# Designing a minibinder against proteasome lid subunit RPN8/RPN11

The target is proteasome lid subunit RPN8/RPN11 from Paenibacillus, possibly a single domain of it.

Target sequence: MTQDDGSLTYTLSANAYTELLARCRSELPNEACGLLIGSNTNHAIIDGVLPIKNVHPNPRSAFAFEPAAWISAMYQLQVNKQHLVGYYHSHPRSIPIPSTSDSAGSPPQAGAITLIVSFFTHEPVIRAYWKPSDEWLPVELCIEHVQPDNKQAD

Starting binder sequence: MEKEQVKRFVELLKEVAEEFENGNPKFRKVVEEFEKDLDENPGIDDEDMDSLLEEFVEKVLSVLR

This is the structural model for those sequences.
């Protein structure tokens, strides 16, 4: 049940979760960034990841989408009949809380969420946020990697 | 492509153009011209929309390269 106080529960599919972590790890020690995409009629389901090259001059602690890659990815969504659910970036050494510099790389679109993947702890932590105006608001994220009490081995 | 999906795409690119406006006025002009084309063709079908969008994206990428 979702409380209607300006938030929705988002779901990160098992495949998208695995891909997100792999892409973020492959960019270490730099921040990874990209798009969160969905093909489901439920626009709160993230079932794909589209990495975008980080061109920030200080890529270990900040990100900026390369403009041509960003636009090519957005066009690819249209061609593939996918929709944009939100954006992601990683924090290679910091906690999964938005920093003041995250606003420079954050897309301005209202309604899109942001996932931050933190490698501050040994086990990466993913947190979701929504920024409808000046503040980052936490968003509930359900990670669909296995049923909580029924793990899939095969 | 459906017109509502294209409109959402254009709104995103307008927001991106605002972020790049200080550094790339040609990008903004290309986005504005496409927005005008959409407004002038309210009944455009999906095939014509796909062609229009493809041309737009090519122009955008050429300005960014």
């Amino acid at each position: 049940m979702t409380q209607d106080d300006g938030s929705l529960t988002y779901t990160l599919s098992a495949n998208a979760y695995t891909e997100l972590l792999a892409r973020c790890r492959s960019e270490l020690p730099n921040e990874a960034c990209g798009l969160l995409i969905g093909s489901n009629t439920n626009h709160a389901i993230i079932d794909g990841v589209l990495p975008i090259k980080n061109v920030h001059p200080n890529p270990r602690s900040a990100f900026a989408f390369e403009p041509a890659a960003w636009i090519s990815a957005m066009y690819q969504l249209q061609v593939n009949k996918q929709h944009l659910v939100g954006y992601y970036h990683s924090h290679p050494r910091s906690i999964p809380i938005p920093s003041t510099s995250d606003s420079a790389g954050s897309p301005p679109q209202a309604g899109a969420i942001t996932l931050i993947v933190s490698f501050f702890t040994h086990e990466p932590v993913i947190r979701a946020y929504w920024k409808p105006s000046d503040e980052w608001l936490p968003v509930e994220l359900c990670i669909e990697h296995v049923q909580p009490d029924n793990k899939q081995a095969d | 492509m459906e017109k509502e999906q294209v409109k959402r795409f254009v709104e995103l690119l307008k927001e991106v153009a605002e972020e790049f406006e200080n550094g790339n006025p040609k990008f903004r002009k290309v986005v504005e011209e496409f927005e005008k084309d959409l407004d002038e063709n309210p009944g455009i079908d999906d095939e014509d929309m796909d062609s229009l969008l493809e041309e737009f994206v090519e122009k955008v990428l050429s300005v960014l390269r």

Every structure and every change in binding described here comes from computation, and none from experiment.

## The binder's first helix and its neighbours

Round 1 puts glutamate in place of the binder's Gln5 and tryptophan in place of its Phe9, both in helix 1. The variant comes out behind the starting design in the prediction. Originally Gln5 grazes the target's Gln78, and Phe9 lies against the target's Met74 and Tyr75. The variant cannot be placed reliably, so its contacts are unknown, though tryptophan may be too bulky here.

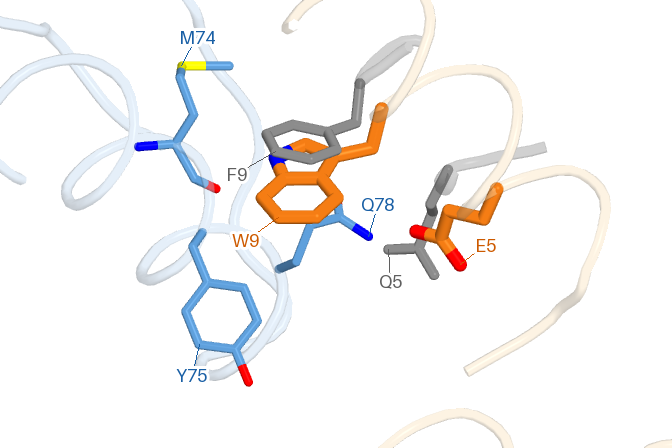
Tryptophan for Phe9 and glutamate for Gln5 near Met74, Tyr75 and Gln78, with old side chains gray, new ones orange and target residues blue. Here and below, any dashes link polar atoms that lie close in one sampled model; the description keeps to bonds found in a majority of the models.

Round 2 tries histidine in place of Leu13 and glutamine in place of Phe20, a binder loop residue. The pair falls behind in the prediction. Leu13 normally covers the target's Ile71, and Phe20 its Pro67 and Trp70. No dependable binding arrangement emerges, plausibly because polar side chains suit these greasy surfaces poorly.

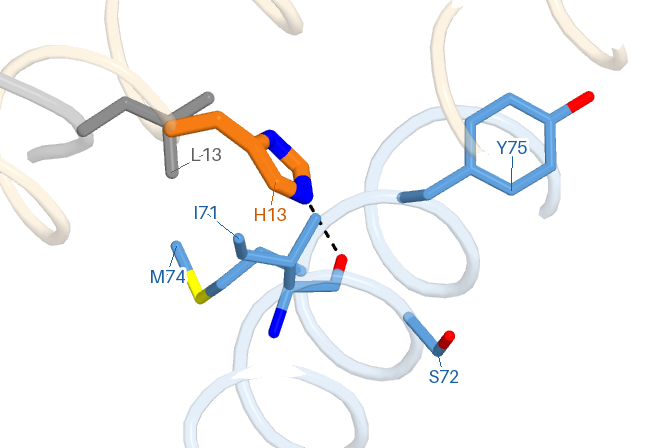
Histidine for Leu13 beside the target's Ile71, Ser72, Met74 and Tyr75.

Round 3 combines glutamate in place of Gln5, tryptophan in place of Glu19 and, in helix 3, isoleucine in place of Leu61. The prediction is about level. Residue 5 still skims the target's Gln78, while residue 19 trades faint contact with the target's Trp70 and Ser106 for faint contact with Gly105. Ile61 sits more loosely than leucine against the target's Ala68 and Ile71, but binder Leu64 now reaches Ile71. The starting design remains the parent sequence.

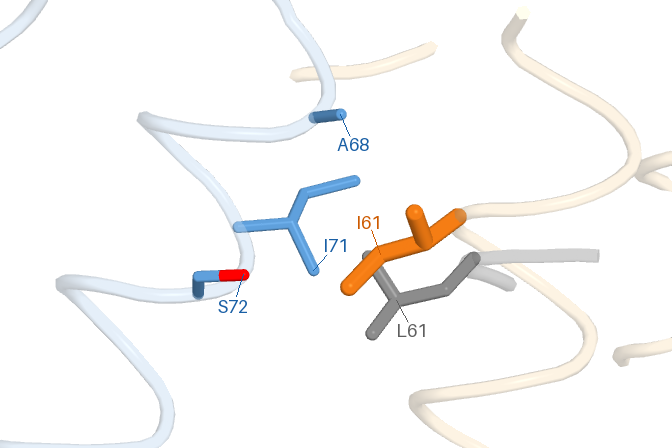
Isoleucine for Leu61 near the target's Ala68, Ile71 and Ser72.

In round 4, glutamine goes in place of Phe9 and tyrosine in place of Val16. This design comes out behind in the prediction, and its position on the target is uncertain. It gives up the ring that covers the target's Met74 and Tyr75 and enlarges the side chain facing the target's Trp70. Either could be responsible.

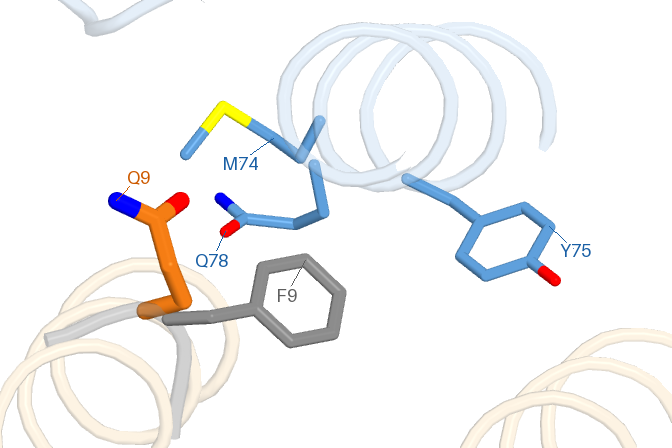
Glutamine for Phe9, with the variant laid onto the earlier pose, near the target's Met74, Tyr75 and Gln78.

Round 5 has tyrosine in place of Val16, phenylalanine in place of Glu19 and lysine in place of Glu54. It comes out ahead in the prediction and becomes the parent sequence. Tyr16 retains valine's contact with the target's Trp70 and adds Pro67. Phe19 spreads across the target's loop region at Ala104, Ser106, Pro107 and Pro108, which glutamate hardly reached. Residue 54 still only brushes the target's Tyr75. Elsewhere, binder Leu64 gains Ile71, while binder Glu15 and Phe20 leave Pro108 and Pro67, respectively.

Aromatic rings stack well against proline, so the new rings probably share the benefit. Since Tyr16 is accommodated here, Gln9 becomes the likelier problem in round 4.

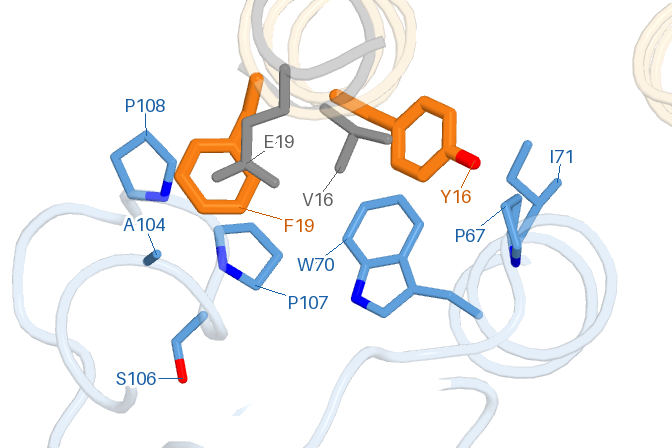
Phenylalanine for Glu19 and tyrosine for Val16 among the target's Pro67, Trp70, Ile71, Ala104 and Ser106 to Pro108.

## Position 61 and the periphery

Round 6 places tyrosine at the binder's Gln5 and methionine at its Leu61. The result is far behind in the prediction. In the parent sequence, Gln5 now hydrogen-bonds to the backbone of the target's Gln78, and Leu61 rests on the target's Ala68 and Ile71. The variant has no trustworthy placement, so losing that bond and disturbing the leucine's fit are both possible causes.

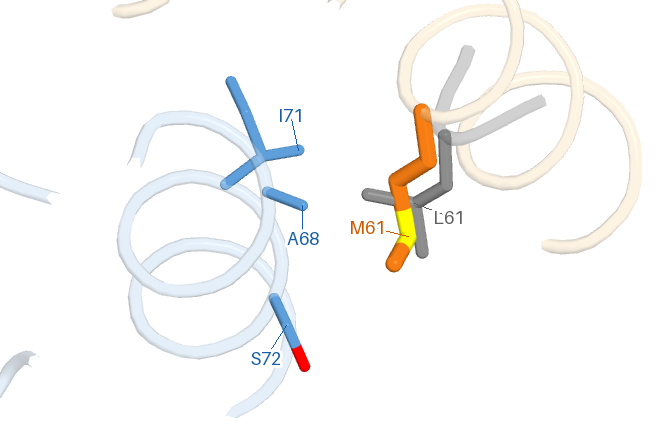
Methionine for Leu61 beside the target's Ala68, Ile71 and Ser72.

Round 7, with tyrosine in place of Phe9 and phenylalanine in place of Leu61, comes out far behind in the prediction. The parent's Phe9 fits against the target's Met74, Tyr75 and Gln78, and its Leu61 against Ala68 and Ile71. Again the complex cannot be modelled with confidence. An added hydroxyl or a rigid ring may be more than these sites can accommodate.

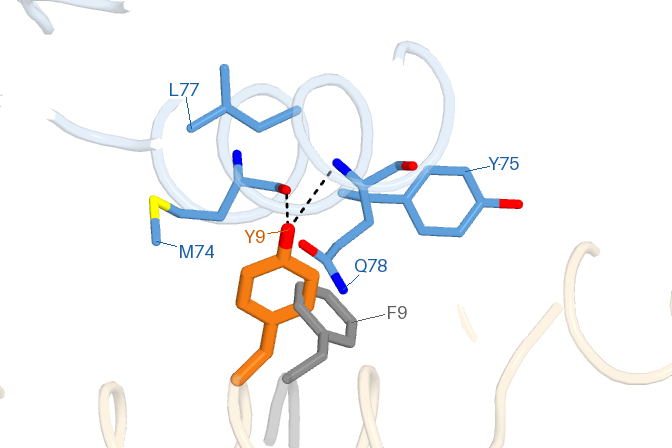
Tyrosine for Phe9 near the target's Met74, Tyr75, Leu77 and Gln78.

Round 8 brings aspartate in place of Glu18 in helix 1 and glutamate in place of Asp48 in helix 3. The variant moves ahead in the prediction, and both substitutions are carried forward. Neither position touches the target consistently, before or after, and the charges are unchanged. Binder Phe27 picks up the target's Ile71 and binder Leu64 its Ala68, but the contacts do not explain how these substitutions help.

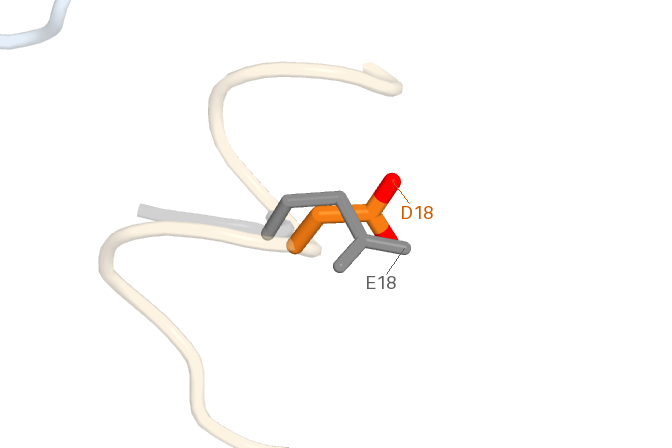
Aspartate for Glu18, with no target residue close enough to draw.

Round 9 uses isoleucine in place of Leu61 and glutamine in place of the terminal Arg65. The prediction shows essentially no change, so the parent sequence stays. Residue 61 moves from the target's Ala68 and Ile71 to its Ser72. Gln65 brushes Ala68, where arginine had no lasting contact, and binder Leu64 loses Ala68. The exchanges appear roughly to cancel.

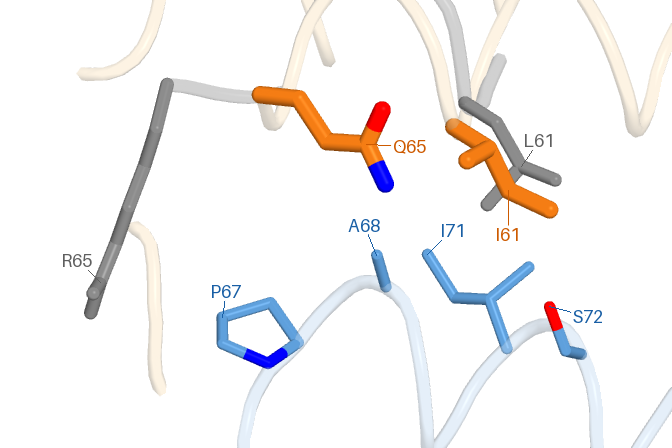
Isoleucine for Leu61 and glutamine for Arg65 near the target's Pro67, Ala68, Ile71 and Ser72.

## From the target's Gln78 to its proline-rich loop

Round 10 pairs glutamate in place of Gln5 with asparagine in place of Gly43, and comes out behind in the prediction. Gln5 hydrogen-bonds to the target's Gln78, including its backbone, whereas Glu5 only skims it, perhaps because a carboxylate cannot donate a hydrogen bond. Loop residue 43 stays off the target but could affect the binder's shape. Binder Phe19 gains the target's Ala104, while binder Met1 loses Val79 and Phe27 loses Ile71.

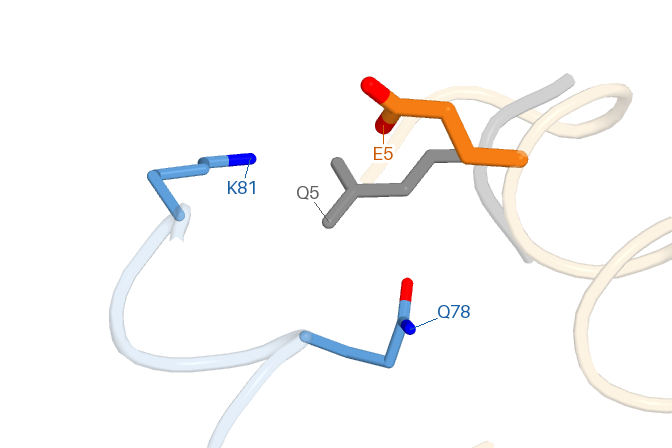
Glutamate for Gln5 beside the target's Gln78 and Lys81.

Round 11 has lysine in place of Gln5 and tyrosine in place of Phe19. The prediction puts it behind. Lys5 forfeits the hydrogen bonds to the target's Gln78 and lies loosely near the target's Lys81, a like charge. Tyr19 keeps the target's Pro108 but leaves Pro107, which binder Tyr16 takes up. Both substitutions thin their own contacts, so both may contribute.

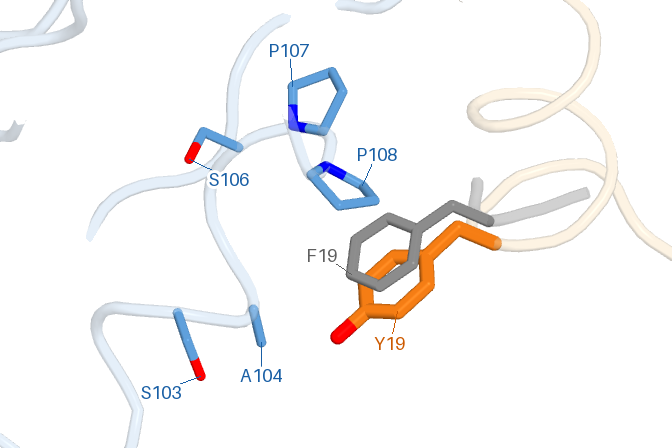
Tyrosine for Phe19 near the target's Ser103, Ala104 and Ser106 to Pro108.

With leucine in place of Phe9 and lysine in place of Leu12, round 12 comes out behind in the prediction. The binder shifts on the target. Residue 9 keeps the target's Met74 but swaps Tyr75 and Gln78 for Trp70. Residue 12 keeps Trp70 but swaps Met74 and Gln109 for Pro108. Binder Met1 and Arg8 find new contacts, while Gln5 loses its bond to the Gln78 backbone and Phe19 leaves Pro107. The original hydrophobic pair seems to help hold helix 1 in register.

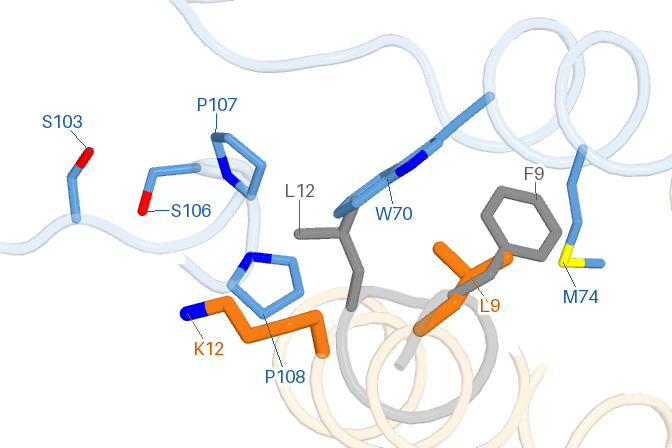
Lysine for Leu12 and leucine for Phe9, with the old binder laid onto the new pose, near the target's Trp70, Met74 and Ser106 to Pro108.

Round 13 puts leucine in place of Phe20 and isoleucine in place of Leu61. It comes out ahead in the prediction, giving a new parent sequence. Residue 20 moves from the target's Ser106 and Pro107 to its Pro67, and binder Tyr16 takes over Pro107. Residue 61 again leaves the target's Ala68 and Ile71 for Ser72, and binder Leu12 loses Gln109. Ile61 appears in two level rounds, which points tentatively to Leu20. A smaller side chain may let the neighbouring rings settle better.

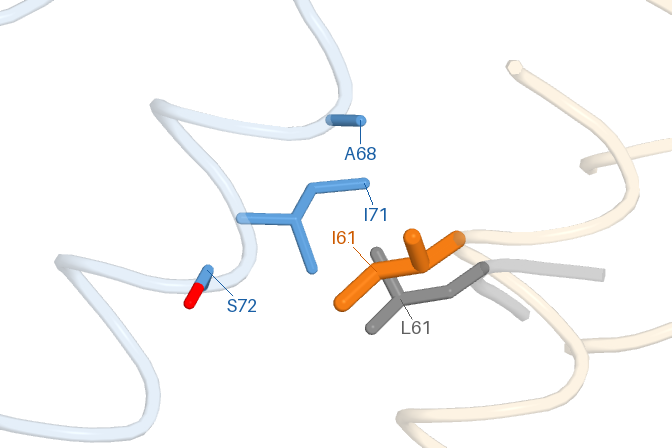
Isoleucine for Leu61 alongside the target's Ala68, Ile71 and Ser72.

Round 14 tries glutamate in place of Gln5 with aspartate in place of Glu35. The two designs are about even in the prediction, and the parent sequence is kept. Glu5 gives up the hydrogen bonds to the target's Gln78, but this time forms a salt bridge with the target's Lys81, which may compensate. Residue 35, in helix 2, stays clear of the interface.

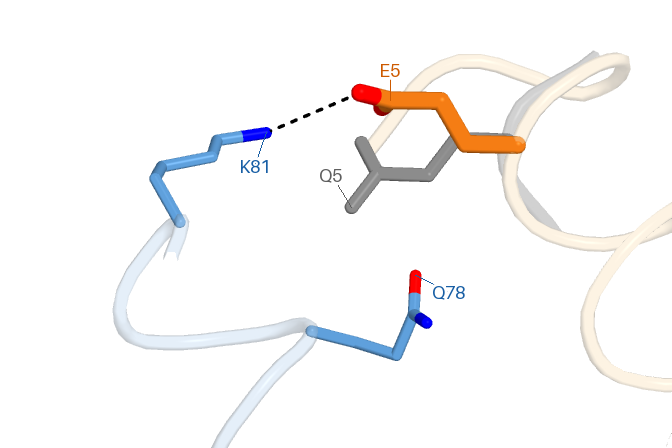
Glutamate for Gln5 with the target's Gln78 and Lys81.

Round 15 introduces tryptophan in place of Phe19 and serine in place of Pro25. It lands behind in the prediction. Trp19 covers the same target residues as phenylalanine, Ala104 and Ser106 to Pro108, but binder Leu20 loses the target's Pro67. Residue 25 has no regular target contact in either design. The larger ring may displace its neighbour, or removing proline may loosen helix 2.

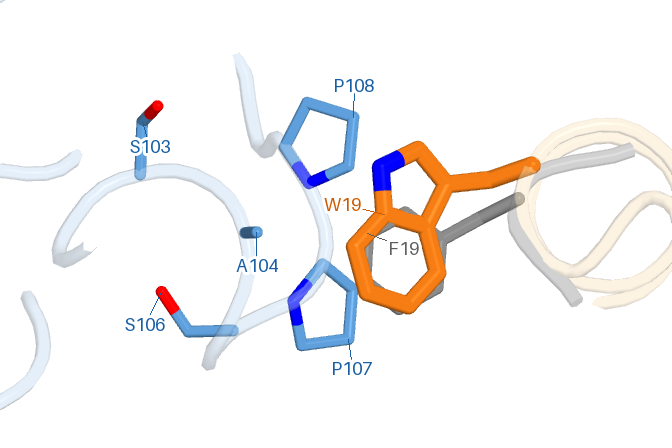
Tryptophan for Phe19 near the target's Ser103, Ala104 and Ser106 to Pro108.

## Around the target's Pro67, Trp70 and Ile71

Round 16 has tyrosine in place of Leu12 and, in helix 3, glutamate in place of Leu64. It comes out far behind in the prediction. Tyr12 keeps the target's Met74 and gains Gln109, with a backbone hydrogen bond, but loses Trp70. Glu64 keeps the target's Pro67 and loses Ile71. Binder Leu13 and Glu15 gain contacts, yet Tyr16 leaves Pro67 and Ile71, and Gln5 loses a bond to Gln78. The new contacts apparently cannot offset a disturbed hydrophobic patch.

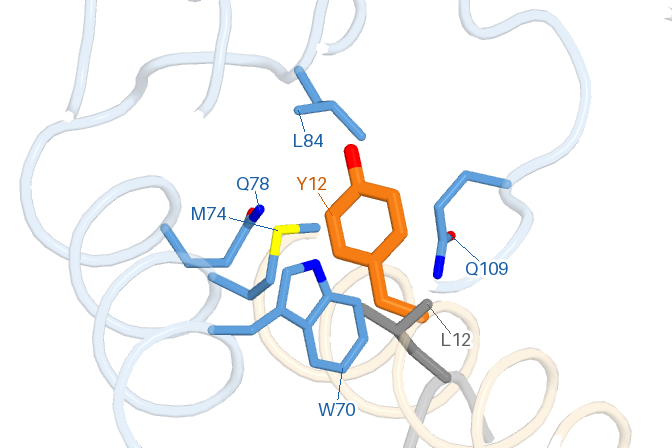
Tyrosine for Leu12 near the target's Trp70, Met74, Gln78, Leu84 and Gln109.

In round 17, arginine stands in place of Gln5 and aspartate in place of Leu64. The prediction leaves this variant far behind. Arg5 looks well engaged, hydrogen-bonding to the target backbone at Gln78 and Gln82 and lying along Gln78 and Lys81. Asp64, however, only grazes the target's Pro67 and abandons Ile71. An acid at 64 is common to this round and the previous one, suggesting that charge beside these nonpolar residues is costly.

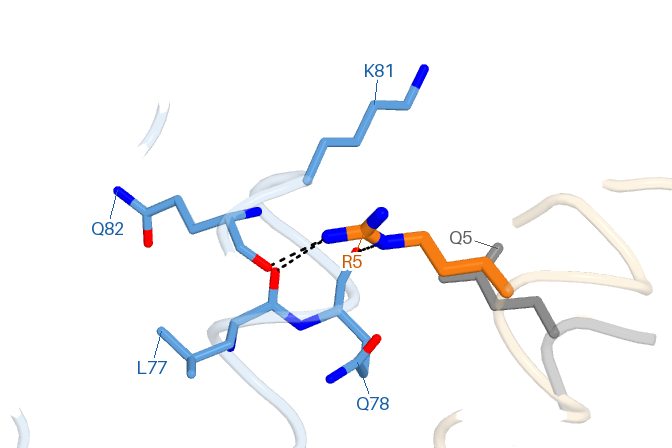
Arginine for Gln5 near the target's Leu77, Gln78, Lys81 and Gln82.

Round 18 puts isoleucine in place of Leu12 and tyrosine in place of Phe27. It comes out ahead in the prediction, and both substitutions are kept. Ile12 contacts the target's Trp70 and Met74 as leucine did, and Tyr27 stays against the target's Ile71, which binder Leu64 no longer reaches. A subtler improvement in fit is possible, but the contacts do not account for the gain.

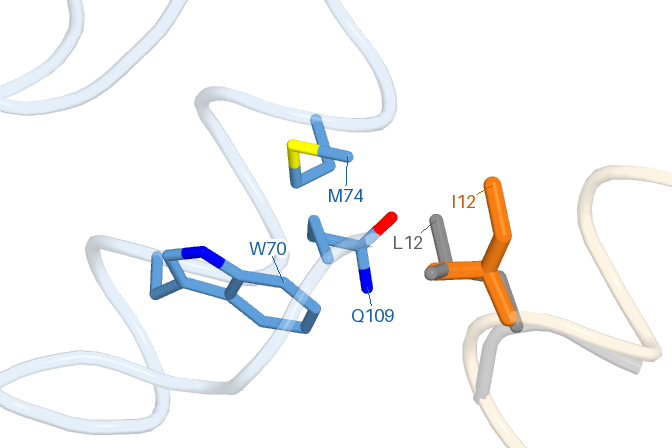
Isoleucine for Leu12 beside the target's Trp70, Met74 and Gln109.

## What the target wants from a binder

The round 18 design is the best overall, far ahead of the start in the prediction and with a confidently modelled interface. It carries Ile12, Tyr16, Asp18, Phe19, Leu20, Tyr27, Glu48, Lys54 and Ile61.

Final binder sequence: MEKEQVKRFVEILKEYADFLENGNPKYRKVVEEFEKDLDENPGIDDEEMDSLLKEFVEKVISVLR

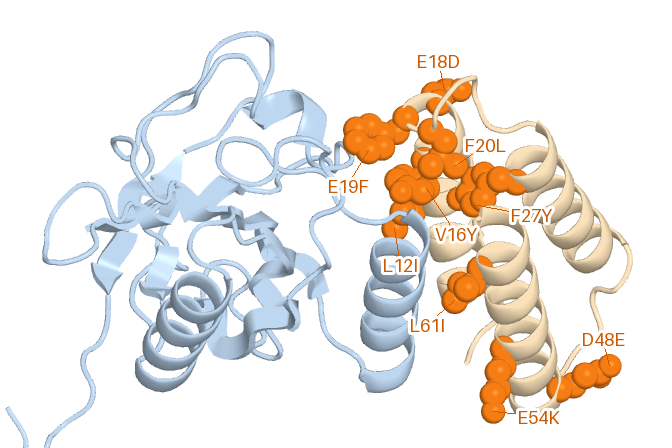
The final complex, with the target pale blue, the binder pale orange and side chains that differ from the start as orange spheres.

The predictions favor broad hydrophobic coverage of the target's helix from Pro67 to Tyr75. On the binder, that means phenylalanine at 9 against Met74 and Tyr75, a branched aliphatic residue at 12 against Trp70 and Met74, and tyrosine at 16 spanning Pro67, Trp70, Ile71 and Pro107. Binder Leu13, Tyr27 and Val60 surround the target's Ile71, Leu53 and Val57 meet Tyr75, and Leu20 and Leu64 cover Pro67. Position 61 accepts leucine or isoleucine.

At the edges, the predictions favor phenylalanine at binder position 19 on the target's Pro107 and Pro108, and glutamine at 5 hydrogen-bonding to the target's Gln78. Glutamate at 5 can break even but never appears in an improved design.

The predictions disfavor acids at binder position 64, polar residues at 13 and 20, lysine or tyrosine at 12, methionine or phenylalanine at 61, and every tested replacement of Phe9 or Phe19. Each was tried alongside another substitution, so these warnings are inferences about individual positions.